# An antibody Fv against ParB: a design review

The binder covers a patch of the bacterial chromosome partitioning protein ParB where helices and neighbouring loops present leucines and phenylalanines among charged side chains. All structures and binding outcomes here come from computation, not from experiment.

Target sequence: MLALRPTQFAIGMREVDRKTAKFRALGRKKLKAYLRRHPLPVVVGPGGVEHVVDGHHHLRACWEAGHRRVFIDVKADYSRLSSADFWVAMRKSSWTHLYDEFGGGPHRPQRLPEDIRGAADDAYRSLAWAVRRAGGFKKSAMLYAEFKWADFFRENLLIGHGVEAFDRAVKEGLRLCRSRESRRLPGAER

Starting Fv: VH: QVQLEQSGAEVKKPGSSVKVSCKASGPSFSRRIISWVRQAPGQGLEWMGRIATLLGTANYAQKFQGRVTFTADKSTATSYMELRSLKSEDTAVYYCARRNRGDGHHGLGVWGLGTTVTVSS VL: DIVMTQSPLSLPVIPGEPASISCRSSQSLVNFNGNNFLDWYLQKPGQSPQLLIYLASNRASGVPDRFSGSGSGTDFTLTISRVEAEDVGVYYCLQYLEHIPRTFGGGTKLEIK

The two are predicted to dock like this:
């Protein structure tokens, strides 16, 4: 599990926390069955190193729930490529998101964390997840759709401290979803 | 290149009010949070508050709560700071500031030139 | 409010020599990711403030690499490895772990001797 390399710097820890609670509630047998039904997409890179290209929140939640194994689905094998050519291919396939927990970047892929424990919390990524769950926008098949919403919220509101501050930010996010300025974002309904 | 253009210097009497404008020029005016900062003569910088201009949501430092109002006009890309019941202690240079376009952090990379407000009888 | 204390208040330097400015906060500025929510600003004479360092240690775009930030938690340092005449002004730290209010340090005036 920790041998899987992330392909993004940031995650939403509030989404992780909810998934972690879900995984802890299932028990070992049911969790294993669940994980088998939801394999993580992986690309094999130089030296045979496996990179997770989707499901970083799922992977982190498994770790936080104390579970050490996940099921994978290999999407491509680039083990023959140089490191430089590997990352060119990964960018071309949209199998990496090289923006940090503040939305800054792009950064060099060599700065990516070595394992899922190093993925940092982006509160605005958590906000995008929470606003979507509250009905603000539809889930989209577009890669990194919720990071696009995270960036929109980052530009147009500030998340304060504490649980009540996050709930207020969700209400502001729902109002922002009704704005004309959000119409181009993936899953926008208005 | 984004610039913040502030209104000109003002001389005011105690008890009056002042309204300072901050107009964004250049590309991409629609996505910003504007901070207001003041500096009394010979003194340090003092953060007054901020406005999220898309929804018009403002928050103020407690010291200014009740005396200051921030507003924004999206159509002109202009934010306003109004300070009421002026005292001589409000003599200062008033700055608007925001983060750079494209930066992920909230550091104040873009500053107006400042508006001098002098409160004297 | 988070109180920010800078030292020294005034710092005379000889061009070409290093300079060091200290900033201390009344509480830790670290979030759970380990990031320190502290900026450094320079206000040159007659000018608006300019961002030098964000998140304690990252240089803003266009800032010369002679400027560096260090520290964590409650104690932070801005270092200029070789002071130049254009570095004259007042340096401020700013905490933004608390957004309402954000709070500046009292400033450090850097002067050429």
């Amino acid at each position: 599990m920790l041998a899987l390399r992330p392909t993004q710097f940031a995650i939403g820890m509030r989404e992780v926390d909810r998934k972690t609670a879900k995984f802890r509630a299932l028990g070992r047998k049911k969790l294993k069955a669940y994980l088998r039904r939801h394999p993580l997409p992986v690309v094999v890179g130089p030296g045979g190193v496996e990179h997770v290209v989707d499901g970083h929140h799922h992977l982190r939640a498994c770790w936080e729930a104390g579970h050490r194994r996940v099921f994978i689905d290999v999407k491509a094998d680039y083990s023959r490529l140089s490191s430089a050519d590997f990352w060119v291919a990964m960018r071309k396939s949209s199998w990496t998101h090289l923006y940090d927990e503040f939305g800054g970047g792009p950064h060099r892929p060599q700065r990516l964390p070595e394992d899922i424990r190093g993925a940092a919390d982006d509160a605005y990524r958590s906000l995008a997840w929470a606003v979507r769950r509250a009905g603000g926008f539809k889930k989209s098949a577009m890669l990194y759709a919720e990071f696009k919403w995270a960036d929109f919220f980052r530009e147009n509101l500030l998340i304060g401290h504490g649980v009540e501050a996050f709930d207020r930010a969700v209400k502001e996010g729902l109002r922002l979803c009704r704005s004309r300025e959000s119409r181009r974002l993936p899953g926008a309904e208005r | 290149q984004v610039q913040l253009e502030q209104s000109g210097a003002e001389v005011k009497k105690p008890g009056s009010s002042v309204k300072v404008s901050c107009k964004a020029s250049g590309p991409s005016f629609s996505r910003r949070i504007i901070s207001w900062v003041r500096q009394a003569p010979g003194q340090g910088l003092e953060w007054m508050g901020r406005i999220a201009t898309l929804l018009g949501t403002a928050n103020y430092a407690q010291k200014f709560q009740g005396r200051v109002t921030f507003t924004a006009d999206k159509s002109t890309a202009t934010s306003y700071m109004e300070l009421r019941s002026l005292k001589s202690e409000d003599t200062a240079v008033y700055y608007c500031a925001r983060r750079n376009r494209g930066d992920g952090h909230h550091g104040l990379g873009v500053w107006g030139l400042g508006t001098t407000v002098t409160v004297s009888s | 409010d988070i109180v920010m204390t800078q030292s020294p208040l005034s710092l005379p330097v000889i061009p070409g020599e290093p300079a060091s400015i200290s900033c201390r906060s009344s509480q830790s500025l670290v979030n759970f990711n380990g990031n320190n929510f502290l900026d450094w600003y320079l206000q040159k004479p007659g000018q608006s403030p300019q961002l030098l360092i964000y998140l304690a240690s990252n240089r803003a775009s266009g800032v010369p690499d002679r400027f560096s930030g260090s520290g964590s938690g409650t104690d932070f340092t801005l270092t200029i490895s070789r002071v130049e005449a254009e570095d004259v002004g007042v340096y401020y730290c700013l905490q933004y772990l608390e957004h309402i209010p954000r709070t500046f340090g009292g400033g450090t005036k850097l002067e050429i001797k």

Numbering runs sequentially along each chain and follows no antibody scheme. At the start, the heavy chain covers parts of target Phe152 to Leu158 and Arg175 to Glu181, while the light chain reaches target Glu101, Phe102, Ala120, Asp121, Leu158 and His161. Each round mutates the parent, the best design so far.

## Round 1: heavy-chain Arg31Ser

Heavy-chain Arg31, in CDR-H1, only grazes target Phe152, Glu155 and Asn156. Predicted binding under Arg31Ser is improved, and the variant becomes the parent.

The serine's backbone hydrogen-bonds to target Glu155. Next door, heavy-chain Arg32 gains hydrogen bonds to the target's Glu155 backbone and Asn156, and heavy-chain Ile33 also meets that asparagine. Removing a long, little-used side chain probably lets the loop settle closer.

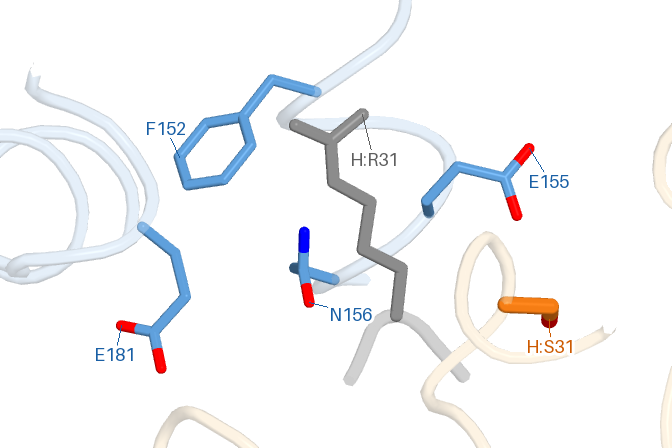
Heavy-chain Arg31Ser, with the old side chain gray, the new one orange, and target Phe152, Glu155, Asn156 and Glu181 blue. Dashes in these pictures mark polar contacts in a single prediction; only those that persist from model to model count as bonds in the text.

## Round 2: heavy-chain Leu55Phe/His105Arg

Heavy-chain Leu55, in CDR-H2, lies against target Glu172, Arg175 and Leu176, and its backbone hydrogen-bonds to that arginine. Heavy-chain His105, in CDR-H3, brushes target Phe102. With Leu55Phe/His105Arg in place, the binder is predicted to bind more loosely, so the parent stays.

The phenylalanine reaches target Ser179 but loses Glu172 and the hydrogen bond, while the new arginine remains peripheral. The ring may fit the helix poorly, though either mutation could be responsible.

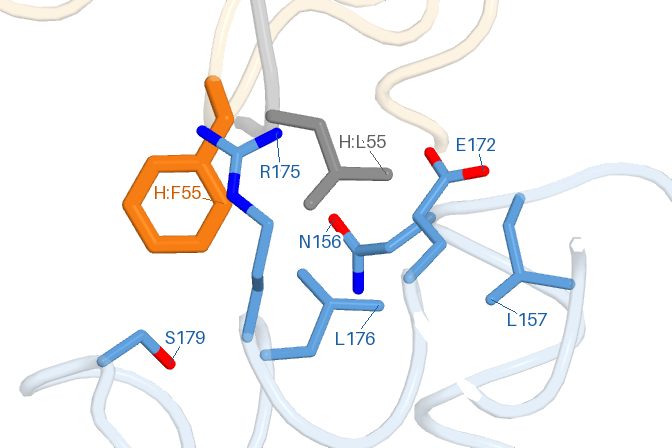
Heavy-chain Leu55Phe beside target Glu172, Arg175, Leu176 and Ser179.

## Round 3: light-chain Asn33Tyr/Leu97Tyr

Light-chain Asn33, in CDR-L1, contacts target Ala120 and Asp121 and hydrogen-bonds to the latter's backbone. Light-chain Leu97, in CDR-L3, skims target His161. Judged against the parent, Asn33Tyr/Leu97Tyr confers diminished predicted binding and is dropped.

Light-chain Tyr33 meets target Met13 and Asp121 without the hydrogen bond, and light-chain Tyr97 rests on target His161. Light-chain Asn35 and Phe37 lose their holds on target Glu101 and Phe102, respectively, which suggests that CDR-L1 is disturbed.

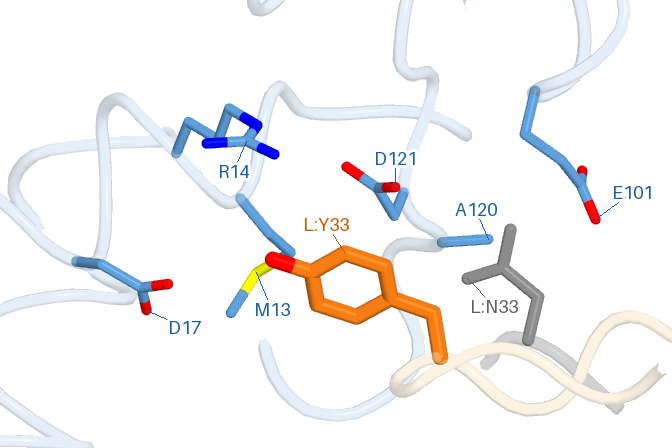
Light-chain Asn33Tyr with target Met13, Glu101, Ala120 and Asp121.

## Round 4: heavy-chain His106Tyr/light-chain Pro101Ser

Heavy-chain His106, in CDR-H3, makes marginal contact with target Tyr124, Arg154 and Leu158. Light-chain Pro101, in CDR-L3, has no stable target partner. Modelled binding under this pair is improved, and both mutations carry forward.

The tyrosine lies against target Phe102 and Arg154, while the serine stays unengaged. A larger aromatic ring plausibly suits these aromatic and cationic neighbours, but an indirect contribution from the serine remains possible.

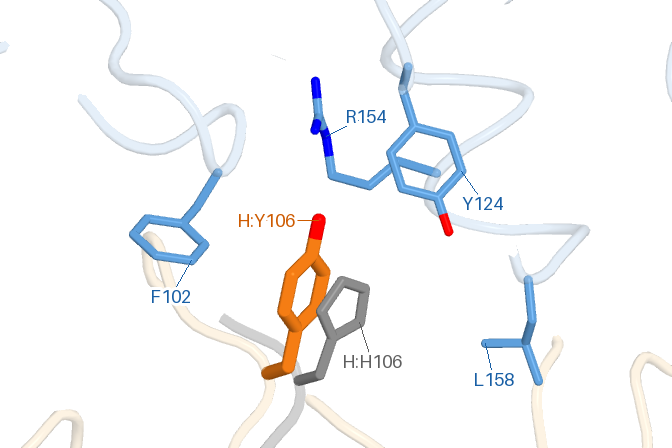
Heavy-chain His106Tyr among target Phe102, Tyr124, Arg154 and Leu158.

## Round 5: heavy-chain Arg32Ser

Heavy-chain Arg32 bonds backbone to backbone with target Glu155 and holds target Asn156 through packing and a hydrogen bond. Once Arg32Ser is introduced, the binder is expected to bind more loosely, and the parent is retained.

The serine hardly reaches either residue. Heavy-chain Ser31 picks up a hydrogen bond to target Asn156, apparently too little to replace the arginine's anchoring.

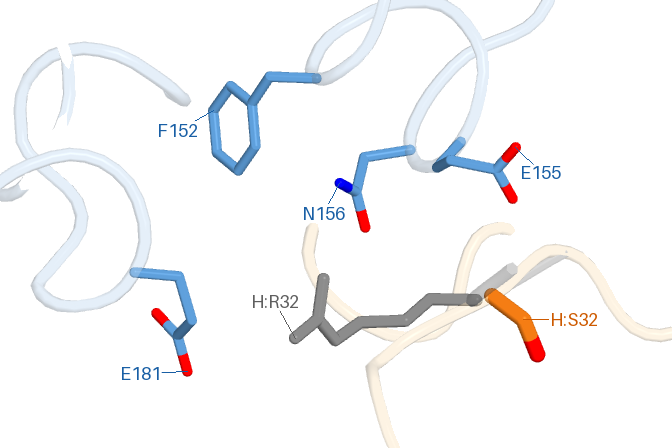
Heavy-chain Arg32Ser near target Phe152, Glu155 and Asn156.

## Round 6: heavy-chain Arg32Ser/Leu54Ile

The same Arg32Ser mutation now accompanies a change at heavy-chain Leu54, a CDR-H2 residue contacting target Asn156, Leu176 and Glu181. Relative to the parent, the pair confers greatly diminished predicted binding and is discarded.

The serine again gives up the arginine's hydrogen bonds. The isoleucine keeps the leucine's partners and adds target Phe152. The larger loss than in round 5 suggests that isoleucine has its own cost, which the contacts do not explain.

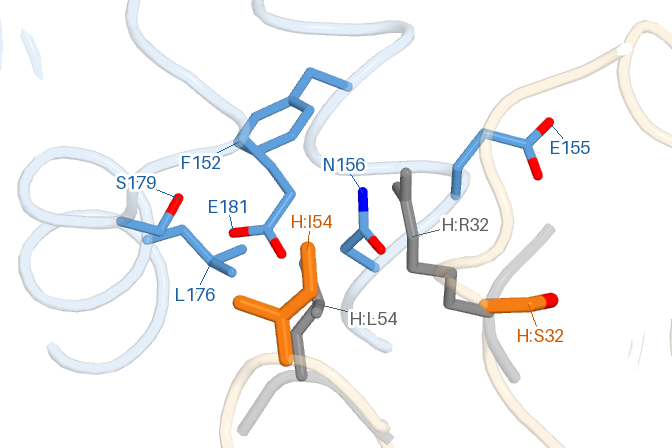
Heavy-chain Arg32Ser/Leu54Ile with target Phe152, Glu155, Asn156, Leu176 and Glu181.

## Round 7: light-chain Asn33Phe

Light-chain Asn33, which touches target Ala120 and bonds to the Asp121 backbone, now changes alone. Computed binding under Asn33Phe is severely impaired, so the asparagine stays.

Like tyrosine, phenylalanine meets target Met13 and Asp121 without the hydrogen bond, and light-chain Phe37 again loses target Phe102. Both rounds suggest that this site prefers a compact polar group to a ring.

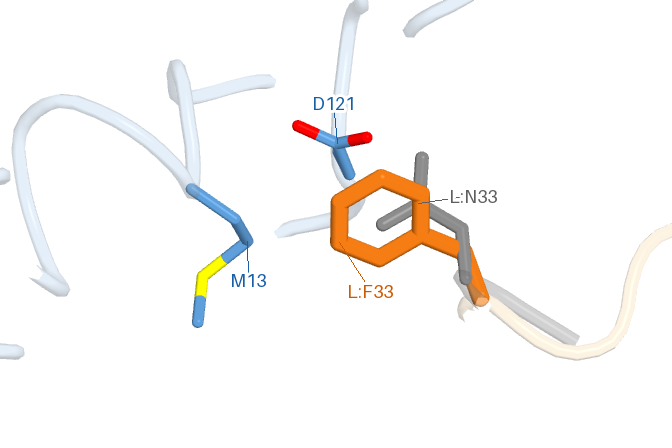
Light-chain Asn33Phe near target Met13 and Asp121, with the old binder laid onto the new pose.

## Round 8: heavy-chain Ala52Ile/light-chain Ile100Ala

Heavy-chain Ala52, in CDR-H2, grazes target Asn156 and Leu157, and light-chain Ile100, in CDR-L3, covers target Gly160. With both mutated, the binder is predicted to bind far more loosely, and neither change is kept.

The new isoleucine contacts target Leu157, but the new alanine lets go of target Gly160. Heavy-chain Arg32 loses its bond to target Asn156, and heavy-chain Tyr106 trades target Phe102 for Tyr124 and Leu158. Crowding at one site, lost packing at the other, or both could be the cause.

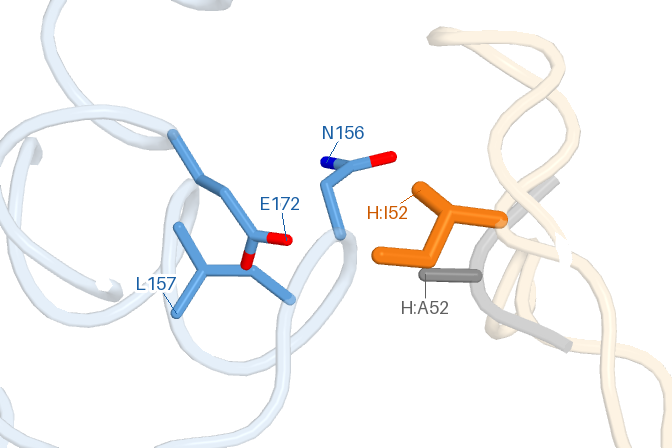
Heavy-chain Ala52Ile beside target Asn156, Leu157 and Glu172.

## Round 9: heavy-chain Gly102Ser

Heavy-chain Gly102, in CDR-H3, lightly touches target Gly104 and Gly105. Judged against the parent, Gly102Ser confers essentially no change in predicted binding and is not carried forward.

The serine only brushes target Gly105. Heavy-chain Arg99 gains a hydrogen bond to the target Phe102 backbone but also nears the like-charged target Arg154, effects that may cancel.

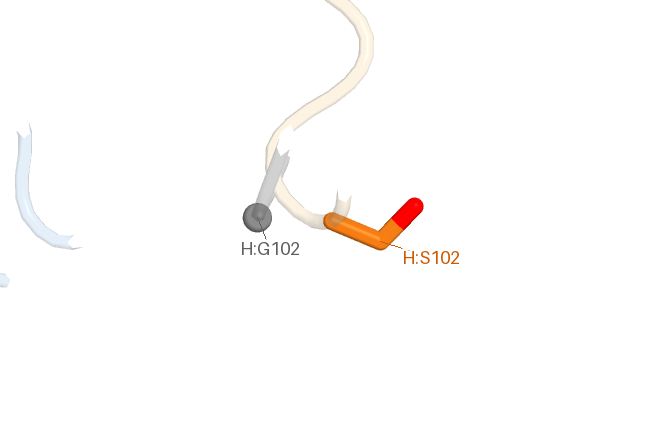
Heavy-chain Gly102Ser, with no target residue close enough to be drawn.

## Round 10: heavy-chain Gly104Pro/light-chain Leu97Tyr

Heavy-chain Gly104, in CDR-H3, skims target Asp100, Phe102 and Gly104, while light-chain Leu97 has no lasting target contact in this parent. Predicted binding under the pair is improved, making this the new parent.

The proline's contacts stay faint, but the tyrosine lies against target His161 and hydrogen-bonds to it through its own backbone. Heavy-chain Tyr106 gains a bond to target Arg154, and heavy-chain Arg99 gains one to the target Phe102 backbone while nearing Arg154. Proline may stiffen the loop while tyrosine adds contact, but their shares cannot be separated.

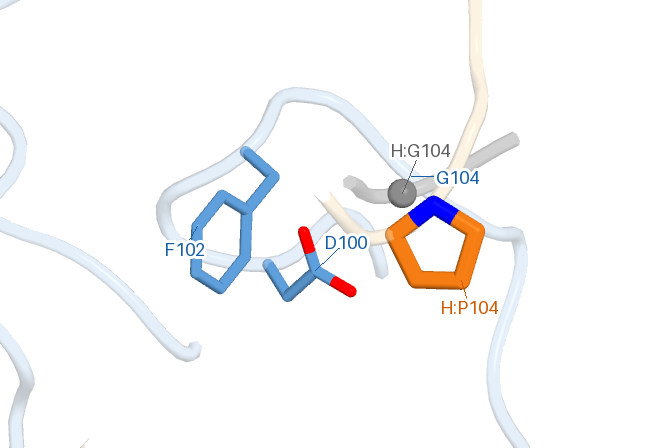
Heavy-chain Gly104Pro facing target Asp100, Phe102 and Gly104.

## Round 11: heavy-chain Pro104Val

The newly installed heavy-chain Pro104 sits at the fringe of target Asp100, Phe102 and Gly104. Once it becomes valine, the binder is expected to bind much more loosely, so proline remains.

Valine contacts target Gly104 more fully, yet heavy-chain Arg99 and Arg32 lose their hydrogen bonds to target Phe102 and Asn156, respectively. This position probably matters more for loop shape than for direct contact.

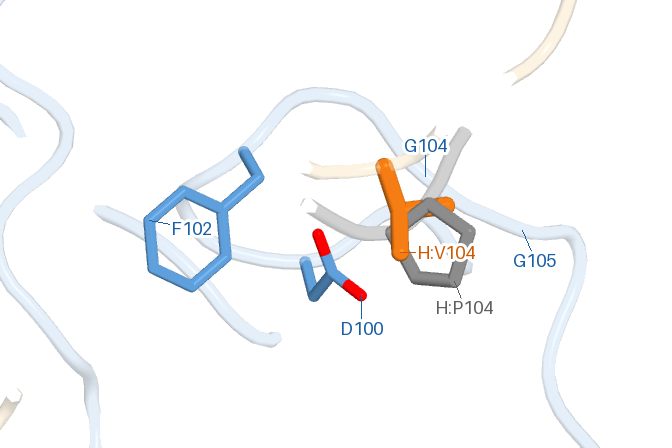
Heavy-chain Pro104Val with target Asp100, Phe102, Gly104 and Gly105.

## Round 12: heavy-chain Ser30Gly

Heavy-chain Ser30, in CDR-H1, just reaches target Glu155. Compared with the parent, Ser30Gly confers no appreciable change in modelled binding, and the parent stands.

Glycine makes the same faint contact, so the serine hydroxyl seems to contribute little.

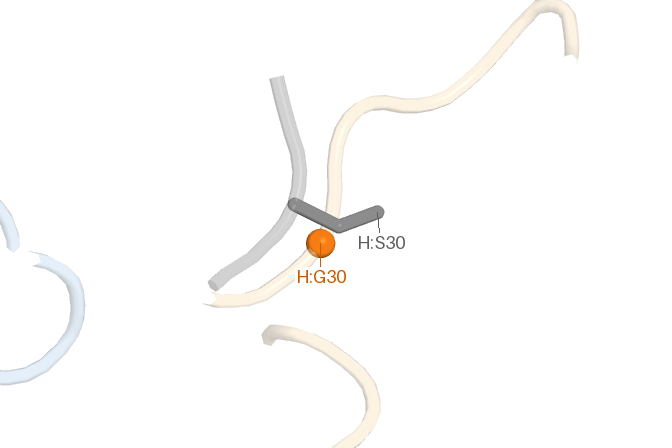
Heavy-chain Ser30Gly, with no target residue within drawing range.

## Round 13: heavy-chain Ser30Asn/Tyr106Lys

Heavy-chain Ser30 grazes target Glu155, whereas heavy-chain Tyr106 engages target Phe102 and Arg154, hydrogen-bonding to the latter. Predicted binding under Ser30Asn/Tyr106Lys is severely impaired, and the pair is dropped.

Neither new residue holds a target contact, and heavy-chain Arg99 loses its bond to target Phe102. Replacing a ring with a positive charge near target Arg154 is the likelier cause, although the lysine is not tested alone.

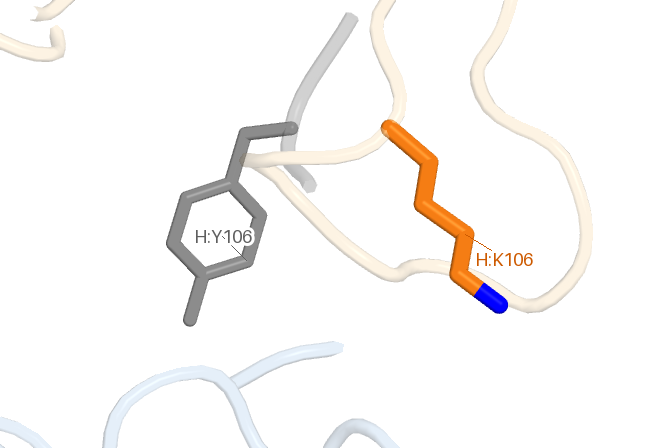
Heavy-chain Tyr106Lys, with the old binder laid onto the new pose and no target residue near enough to draw.

## Round 14: heavy-chain Leu55Phe/Tyr106Leu

Heavy-chain Leu55 contacts target Glu172, Arg175 and Leu176, and heavy-chain Tyr106 bridges target Phe102 and Arg154. With Leu55Phe/Tyr106Leu, the binder is computed to bind more loosely, leaving the parent in place.

The new leucine keeps target Phe102 but not Arg154. The phenylalanine again loses target Glu172 and the hydrogen bond to Arg175. Either loss could account for the result.

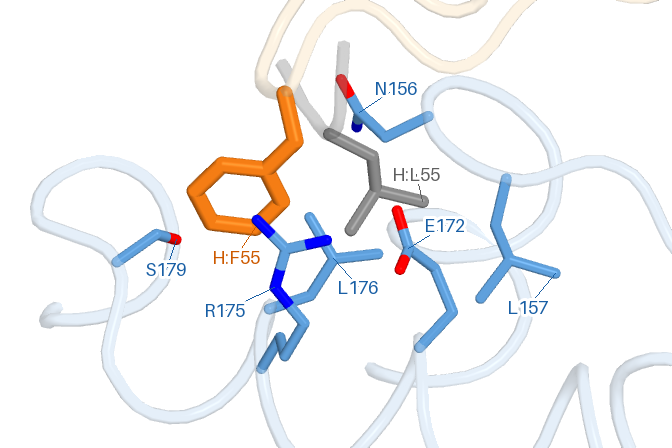
Heavy-chain Leu55Phe near target Glu172, Arg175 and Leu176.

## Round 15: heavy-chain Gly102Ala

Heavy-chain Gly102 now brushes target Gly103, Gly104, Gly105 and Glu155. Judged against the parent, Gly102Ala confers sharply diminished predicted binding and is discarded.

Alanine lightly meets target Phe102, Gly103 and Arg154. Heavy-chain Arg99 loses its bond to target Phe102, and heavy-chain Arg101 leaves target Glu155. The loop may shift, but size alone is an inadequate explanation, since serine is tolerated in the earlier parent that lacks heavy-chain Pro104.

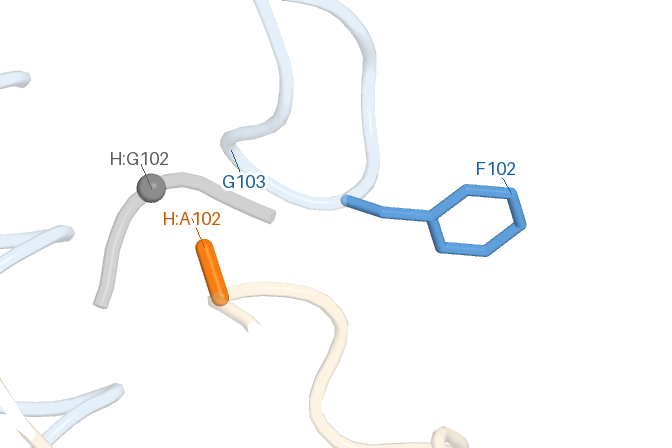
Heavy-chain Gly102Ala beside target Phe102 and Gly103.

## Round 16: heavy-chain Ser31Trp/Leu55Phe

Heavy-chain Ser31 only skims target Glu155 in this parent, and heavy-chain Leu55 holds target Glu172, Arg175 and Leu176. Modelled binding under Ser31Trp/Leu55Phe is impaired, and the parent is kept.

Tryptophan lies against target Arg154 and Glu155, but heavy-chain Arg32 and Ile33 lose target Asn156, and the phenylalanine repeats its earlier losses. New polar contacts, including a salt bridge from heavy-chain Lys74 to target Glu181, apparently do not compensate. Bulk at heavy-chain position 31 may unseat CDR-H1, as round 1 also suggests.

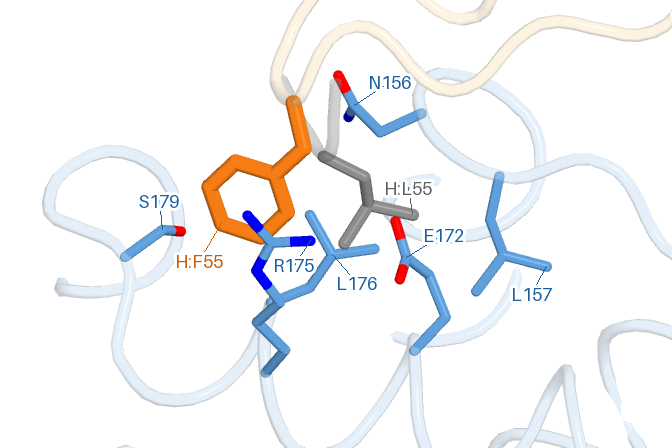
Heavy-chain Leu55Phe with target Asn156, Glu172, Arg175 and Leu176.

## The resulting design and the target's preferences

The best design is the round 10 variant, carrying heavy-chain Arg31Ser/Gly104Pro/His106Tyr and light-chain Leu97Tyr/Pro101Ser. It is predicted to bind far better than the start, and its interface is modelled with confidence.

Final Fv: VH: QVQLEQSGAEVKKPGSSVKVSCKASGPSFSSRIISWVRQAPGQGLEWMGRIATLLGTANYAQKFQGRVTFTADKSTATSYMELRSLKSEDTAVYYCARRNRGDPHYGLGVWGLGTTVTVSS VL: DIVMTQSPLSLPVIPGEPASISCRSSQSLVNFNGNNFLDWYLQKPGQSPQLLIYLASNRASGVPDRFSGSGSGTDFTLTISRVEAEDVGVYYCLQYYEHISRTFGGGTKLEIK

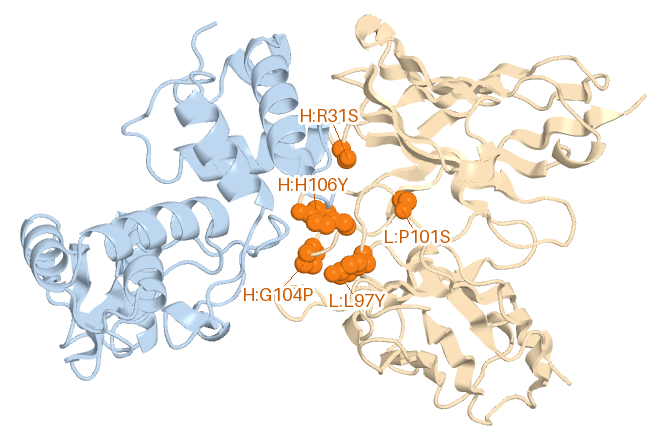
The whole final complex, with the target pale blue, the binder pale orange and the side chains that differ from the start as orange spheres.

On the heavy chain, the predictions favor a small residue at 31, with Arg32 and Ile33 seated along target Glu155 to Leu158. They favor leucines at 54 and 55 around target Leu176, and a tyrosine at 106 spanning target Phe102 and Arg154. CDR-H3 does best with Gly102 and Pro104, alongside the unmutated salt bridge from heavy-chain Arg99 to target Glu155.

On the light chain, they favor a compact hydrogen-bonding Asn33 at target Asp121, with light-chain Asn35 and Phe37 holding target Glu101 and Phe102. Light-chain Tyr97 and Ile100 cover target His161 and Gly160, though their support comes only from paired mutations.

The predictions argue against rings at light-chain 33 and against heavy-chain Ser32, Ala102 or Val104. Less directly, they disfavor heavy-chain Trp31, Ile52, Ile54, Phe55, and lysine or leucine at 106. On this surface, added bulk tends to lower predicted binding when it costs an existing hydrogen bond.